Antibody replacements against human FDXACB1

The target is human ferredoxin-fold anticodon-binding domain-containing protein 1 (FDXACB1).

Target sequence: LYPPCYVHDVSFWIDQKKGFDELEFHTVARAVSQDTIISIQFLSRFQHPKTQQVSLCYRLTYQTCDKALTQQQVASMQSQFRKEIQQHLYVIPR

Starting antibody Fv, with heavy (HC) and light (LC) chains each numbered sequentially: VH: QVQLVQSGAEVKKPGATVKISCKVSGYTFTDYYMHWVQQAPGKGLEWMGRVDPEDGETKYDPKFQGRVTITADTSTDTAYMELSSLRSEDTAVYYCARDYYGDISYWRYFDYWGQGTLVTVSS VL: DIVMTQSPDSLAVSLGERATINCKSSQSVLYSSDNKNYLAWYQQKPGQPPKLLIYWASERESGVPDRFSGSGSGTDFTLTISSLQAEDVAVYYCQQYYSTPTFGQGTKLEQL

Computed backbone of the complex, before any changes:
């Protein structure tokens, strides 16, 4: 009942005209991980002093109750998640 | 000075199609989304959808999905909303509205509105 | 969709008196990433389009008189007109933009 917990951060530049859809971000996370991501925590907002570009950083916690996750499975989900947000949310992962 | 000028009132039969224009001036058309909002007589406001004039990307409210088409023509700085298969309940004033482009928000409020276009659907 | 419910549906207020309009959302419209309430208020007079009054729940749009103020957070919001003027007779709408935009049903403000 207490499988390992994996934590990965994701940060990305947003397209300020298109904007960042936080609700869709959560939806993509659930879809890619098949609900393995149990926590999504906003960590920080950064605005580049020269370009005025904005980046956001979120912490993702992966865990299941009924199957053991490996570090490699989580890394694969994280990699896919980074691809999916770039394709669907107008962001550029960092 | 930002202006959104809409085409004139229309009277249509049920089952017909209407296409309303919204010509902009006073700002760079491709820098902002253009939205369309329906207001039936004596009723509140209902968001219909939006277009990004830069790339033509659209989003529609499911209530109108399949009947509404929103487009933008950057050569004339004009947005269009086309509503097909008209019904009597589509009788309304239709507004184009520009959203505020800014910080990180995906959805925004509407800072400038067109004067409205009355569409009457009667048999 | 986030449902926006205004109260009252209508009210009558004497000139110079305070008018208070409430707006309640079916879920929080406060974004954690920027700590802002995604709520706007509009004024609409007969035969005219809506006019933006307040954004981010409490910020007045340029050119809006300071007798208009917005307050609240999360799910409960209030538009206050501190001293009613004759030109303030209108219908007022709240709007959330936390998700796909939705509007309250409107509150008709009349001169008593």
């Amino acid at each position: 009942l207490y499988p390992p917990c994996y934590v990965h951060d994701v940060s990305f530049w947003i397209d300020q005209k298109k904007g960042f859809d936080e609700l869709e971000f959560h939806t993509v996370a659930r879809a890619v991980s098949q609900d393995t991501i149990i926590s999504i925590q906003f960590l920080s907002r950064f605005q580049h002093p020269k370009t005025q570009q904005v980046s956001l950083c979120y912490r993702l916690t992966y865990q299941t109750c009924d199957k053991a996750l490996t570090q490699q499975q989580v890394a694969s989900m994280q990699s896919q998640f980074r691809k999916e947000i770039q394709q669907h949310l107008y962001v550029i992962p960092r | 000075q930002v202006q959104l000028v809409q085409s004139g009132a229309e009277v249509k039969k049920p089952g017909a199609t209407v296409k309303i224009s919204c010509k902009v001036s006073g700002y760079t058309f491709t820098d902002y989304y253009m939205h369309w909002v329906q207001q039936a007589p004596g009723k509140g406001l209902e968001w219909m959808g939006r277009v990004d004039p830069e790339d033509g990307e659209t989003k529609y409210d499911p209530k109108f999905q399949g009947r509404v088409t929103i487009t933008a023509d950057t050569s004339t700085d004009t947005a269009y909303m086309e509503l097909s298969s008209l019904r009597s309940e589509d009788t309304a004033v239709y507004y184009c509205a520009r959203d505020y482009y800014g910080d990180i928000s995906y959805w925004r409020y509407f800072d400038y509105w067109g004067q409205g276009t009355l569409v009457t659907v009667s048999s | 969709d986030i449902v926006m419910t205004q109260s009252p549906d209508s009210l009558a207020v004497s000139l110079g008196e305070r008018a208070t309009i409430n707006c309640k959302s079916s879920q929080s419209v406060l974004y954690s990433s920027d700590n802002k309430n995604y709520l706007a208020w509009y004024q609409q007079k007969p035969g005219q389009p809506p006019k933006l009054l307040i954004y981010w729940a409490s910020e007045r749009e340029s050119g809006v008189p300071d007798r208009f103020s917005g307050s609240g957070s999360g799910t409960d919001f209030t538009l206050t007109i501190s001293s009613l003027q004759a030109e303030d007779v209108a219908v007022y709408y709240c709007q959330q933009y936390y998700s796909t935009p939705t509007f309250g049903q409107g509150t008709k403000l009349e001169q008593l």

All structures and binding effects described here are predicted by computer rather than measured in a laboratory.

What does LC E59→Y do, at a CDR-L2 position with no lasting target contact?

Result: The mutant is predicted to bind slightly better than the start and becomes the running best. The tyrosine does not engage the target either, so contacts leave the gain unexplained.

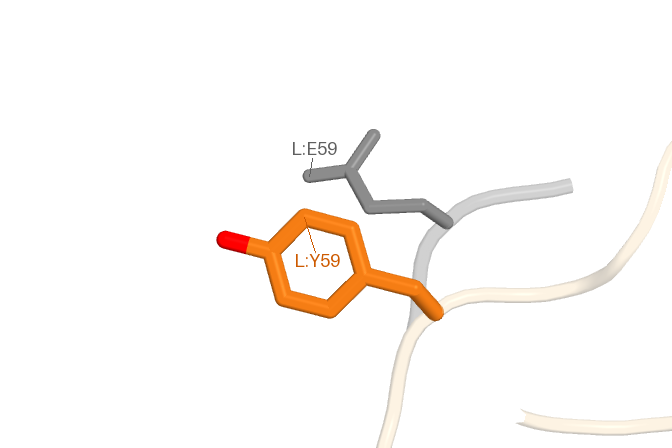
LC E59→Y, with the old side chain gray and the new orange; target residues, blue in close-ups, are too distant to appear here. Dashes in these pictures mark polar contacts in a single prediction; a bond that most other predictions lack is treated as absent in the text.

How does LC Y59→T/Y98→W fare, given that Y59 has no stable contact and Y98, in CDR-L3, rests against target helix residue L23?

Result: Predicted binding is about the same, and the running best stays. Tryptophan still meets target L23, suggesting room for a larger ring.

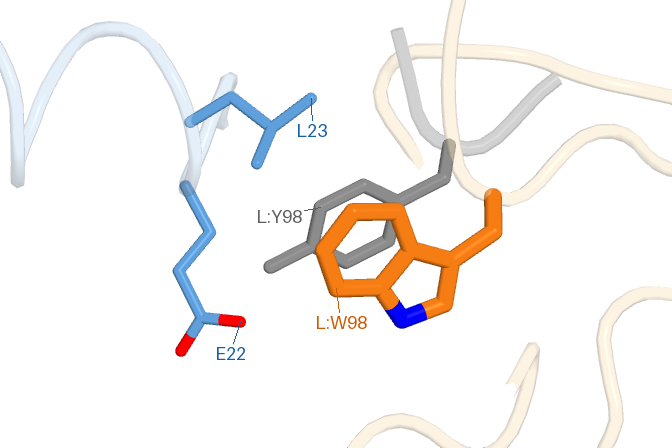
LC Y98→W beside target E22 and L23.

What about LC Y59→T/P101→L, where neither the tyrosine nor the CDR-L3 proline consistently touches the target?

Result: This mutant is predicted to bind about as well as the running best and is not kept. Neither new residue engages the target, and contacts shift elsewhere to little net effect.

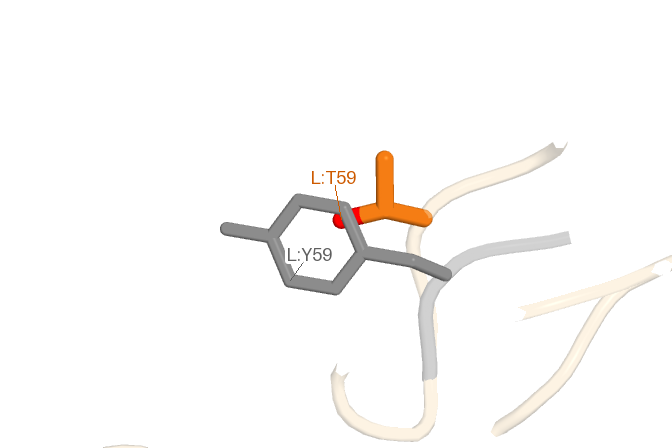
LC Y59→T, with no target residue near enough to draw.

What follows from LC S32→H/Y59→T? In CDR-L1, S32 hydrogen-bonds to target E22 through both backbone and side chain.

Result: Predicted binding hardly changes, so the running best stands. Histidine retains only the backbone bond. A new bond from LC S33 to target E22 may help compensate.

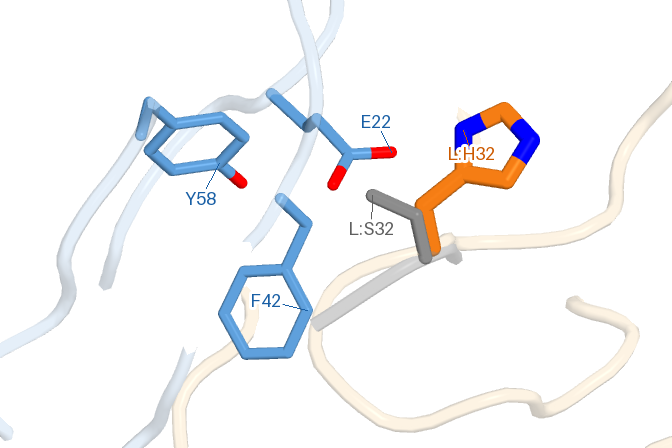
LC S32→H near target E22, F42 and Y58.

Does LC Y59→T/Y98→F, which removes the hydroxyl from the ring lying against target L23, alter binding?

Result: The prediction is essentially level, and neither replacement is kept. Phenylalanine touches target L23 just as tyrosine and tryptophan do, so an aromatic face seems sufficient for that contact.

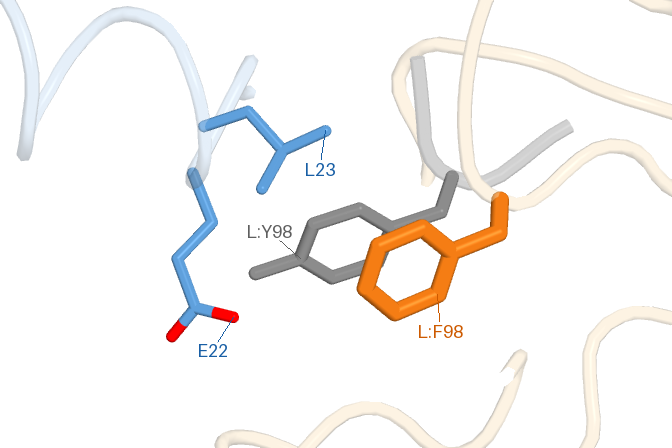
LC Y98→F beside target E22 and L23.

What happens with LC Y59→T/T100→Y, when T100 in CDR-L3, like Y59, has no regular partner on the target?

Result: The mutant is predicted to bind much like the running best, which still carries only LC E59→Y. The added ring at LC 100 finds no lasting contact.

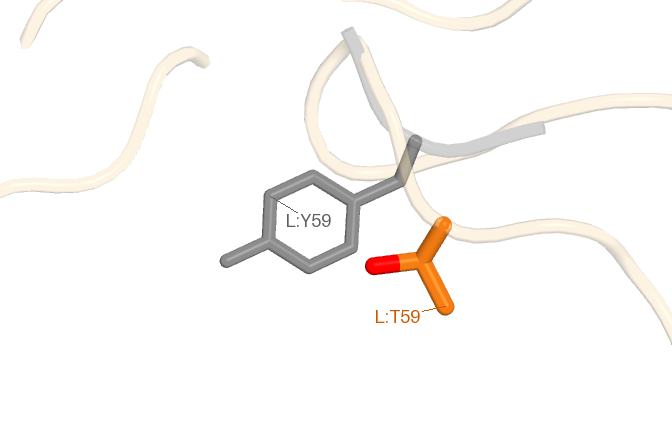
LC Y59→T, with the target too far away to show.

How does LC S33→P/W56→Y compare? S33 touches target strand residue F42 and makes a backbone hydrogen bond to target E22, while W56 in CDR-L2 has no stable contact.

Result: It is predicted to bind far better, and both replacements enter the running best. Proline gives up the hydrogen bond but lies against target F42 and L56, while LC Y56 remains uninvolved. LC S32 now also reaches target F42, and HC I104 reaches target R45 and V54. Proline's compact, nonpolar ring may suit this hydrophobic patch and steady the loop, though this mutant cannot separate the two replacements.

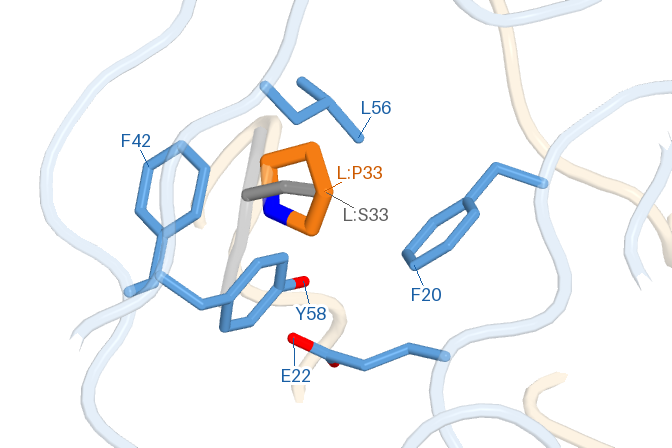
LC S33→P among target F20, E22, F42, L56 and Y58.

What comes of HC D103→Q with LC Y31→S/Y98→W/S99→V? HC D103, in CDR-H3, forms a salt bridge with target R45. LC Y31 covers target F20 and E22 and hydrogen-bonds to the F20 backbone. LC Y98 hydrogen-bonds to target E22 and, like LC S99, touches target L23.

Result: Binding is predicted to be far worse, and the running best is retained. The salt bridge becomes a hydrogen bond, and LC S31 and V99 only graze the target. LC W98 stays against target E22 and L23 without its hydrogen bond, while HC I104 loses target I14, R45 and V54. Lost charge pairing and aromatic cover are plausible causes, but no single replacement can be blamed.

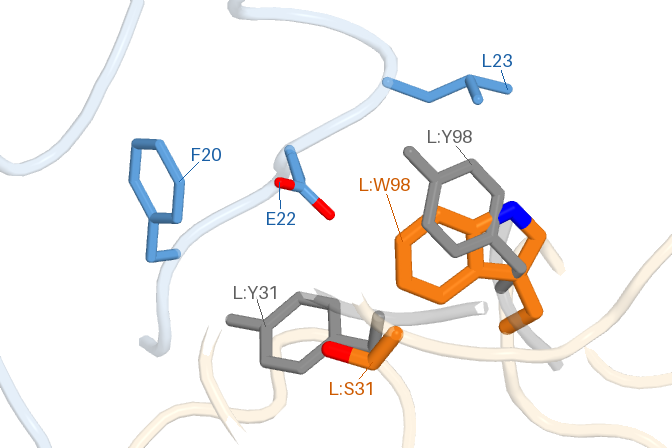
LC Y31→S/Y98→W with target F20, E22 and L23.

What is the effect of LC P33→L/Y56→W/Y59→T? Of the old residues, only P33 holds contact, against target F42 and L56.

Result: This mutant is predicted to bind far worse and is dropped. Leucine meets target F20 and F42 but not L56, and HC I104 loses target R45 and V54. Nonpolar character alone seems insufficient at LC 33, although LC 56 changes too.

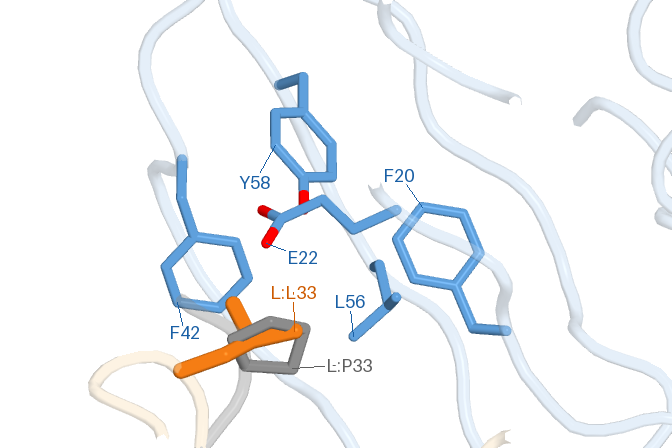
LC P33→L among target F20, E22, F42, L56 and Y58.

And LC P33→N/Y56→W/Y59→T, which puts a polar amide where proline meets target F42 and L56?

Result: Far worse binding is predicted, leaving the running best in place. Asparagine keeps target F42 and hydrogen-bonds to target E22 and Y58, but leaves L56. The new bonds may not repay the loss of proline's fit and rigidity.

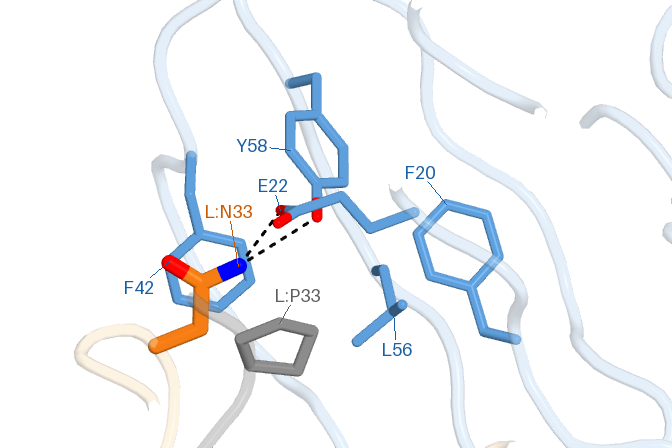
LC P33→N among target F20, E22, F42, L56 and Y58.

What if LC P33→I/Y59→T places a branched side chain at the same contact with target F42 and L56, leaving LC Y56 intact?

Result: It too is predicted to bind far worse and is discarded, even though isoleucine touches target F20, F42, L56 and Y58. Since LC Y59→T appears in earlier neutral mutants, losing proline is the likely cause. Serine, leucine, asparagine and isoleucine at LC 33 all leave HC I104 off target R45, suggesting that proline helps seat the wider interface.

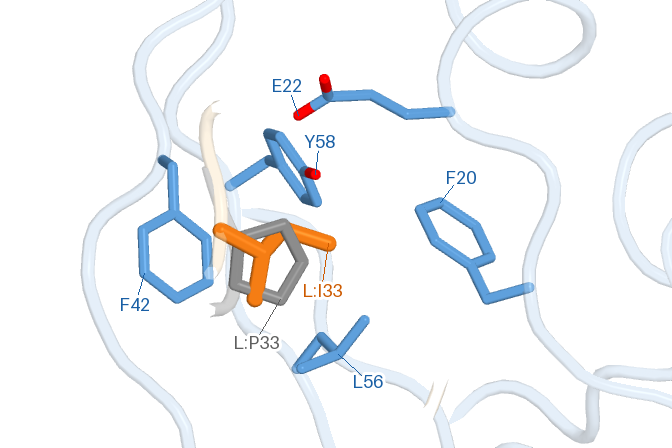
LC P33→I among target F20, E22, F42, L56 and Y58.

How does HC E57→L/D103→Y/W107→E with LC S32→M fare? HC E57, in CDR-H2, pairs with target K18 and hydrogen-bonds to target Y90. HC D103 pairs with target R45, HC W107 hydrogen-bonds to target D21, and LC S32 bonds to target E22 while touching F42.

Result: The mutant is predicted to bind far worse and is not adopted. Its placement on the target is too uncertain to describe new contacts. Removing salt bridges and putting an acid near target D21 could both contribute.

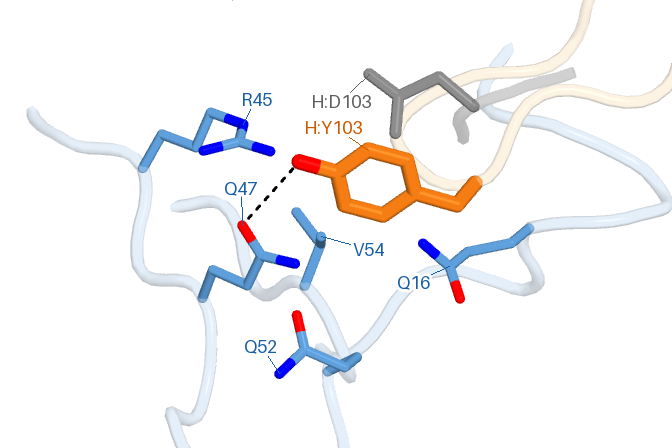
HC D103→Y near target Q16, R45, Q47, Q52 and V54, with the old binder overlaid on the new pose.

What does HC Y101→F/G102→P with LC Y59→T/S99→G/T100→H bring? The HC pair lies in CDR-H3, and among the old residues only LC S99 keeps a contact, with target L23.

Result: Slightly better binding is predicted, and all these replacements join the running best. HC F101 just brushes target K17, LC G99 scarcely reaches target L23, and the others make no lasting contact. Contacts do not explain the gain; proline might stiffen CDR-H3, but its effect is not isolated.

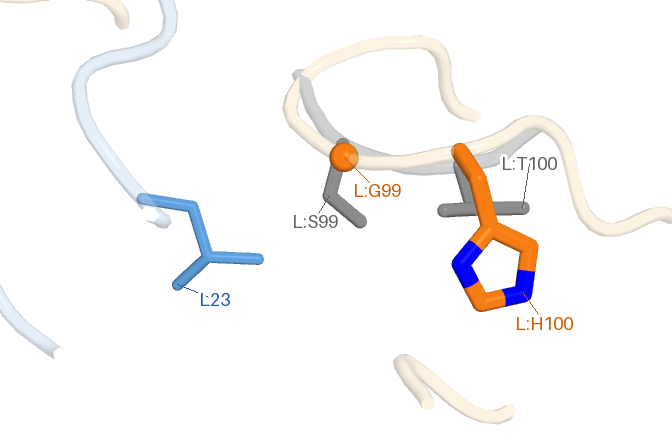
LC S99→G/T100→H near target L23.

Does HC E54→D/F101→Y/S105→T make a difference? E54, in CDR-H2, forms a salt bridge with target K17, which F101 brushes, and S105 skims target K18, G19 and F20.

Result: It is predicted to bind about equally well, so the running best remains. The shorter acid preserves the salt bridge, and threonine skims the same residues. Tyrosine lies against target Q16 and K17 and hydrogen-bonds to their backbone, without a net gain for the mutant.

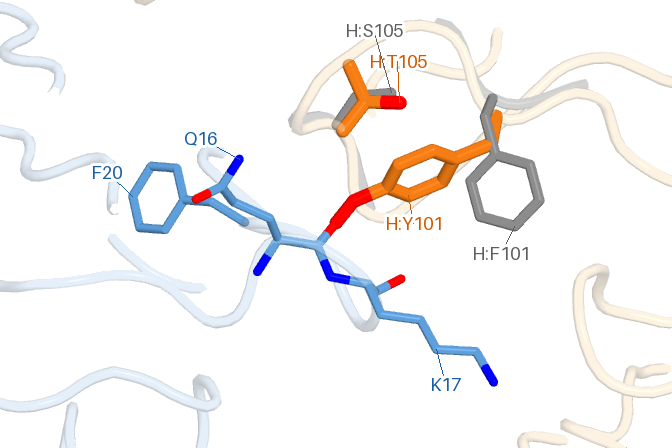
HC F101→Y/S105→T beside target Q16, K17 and F20.

The best design overall carries HC Y101→F/G102→P and LC S33→P/W56→Y/E59→T/S99→G/T100→H, and is predicted to bind far better than the start, with a confidently modelled interface.

Final sequence: VH: QVQLVQSGAEVKKPGATVKISCKVSGYTFTDYYMHWVQQAPGKGLEWMGRVDPEDGETKYDPKFQGRVTITADTSTDTAYMELSSLRSEDTAVYYCARDYFPDISYWRYFDYWGQGTLVTVSS VL: DIVMTQSPDSLAVSLGERATINCKSSQSVLYSPDNKNYLAWYQQKPGQPPKLLIYYASTRESGVPDRFSGSGSGTDFTLTISSLQAEDVAVYYCQQYYGHPTFGQGTKLEQL

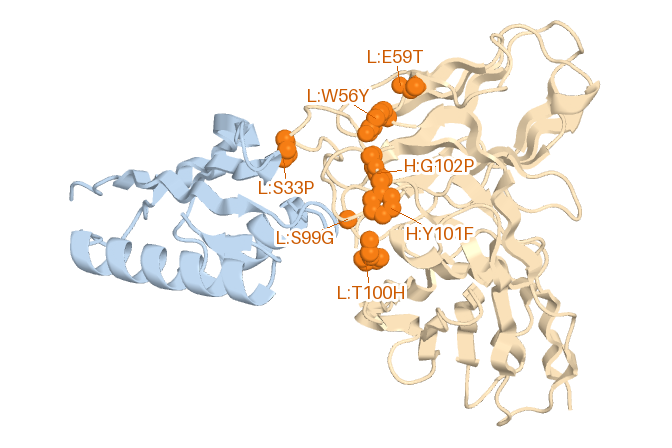
The final complex, with the target pale blue, the binder pale orange and side chains that differ from the start as orange spheres.

What does this target want from a binder? The predictions favor acids at HC 52, 54, 55 and 57 around target K17 and K18, and at HC 103 opposite target R45. Nonpolar HC I104 covers target I14 and L56, aromatic HC Y106 lies along target G19 to D21, and both bond to the target F20 backbone. HC W107 bonds to target D21. These roles rest on modelled contacts rather than individual replacements.

The clearest preference is for proline at LC 33, against target F42 and L56. It is accompanied by aromatic rings at LC 31 and 98, over target F20, E22 and L23, and a hydrogen bond from LC 32 to target E22. The predictions argue against trading that proline for a larger or more polar residue, and against combinations that strip away salt bridges or aromatic cover. Added contacts alone do not reliably improve predicted binding.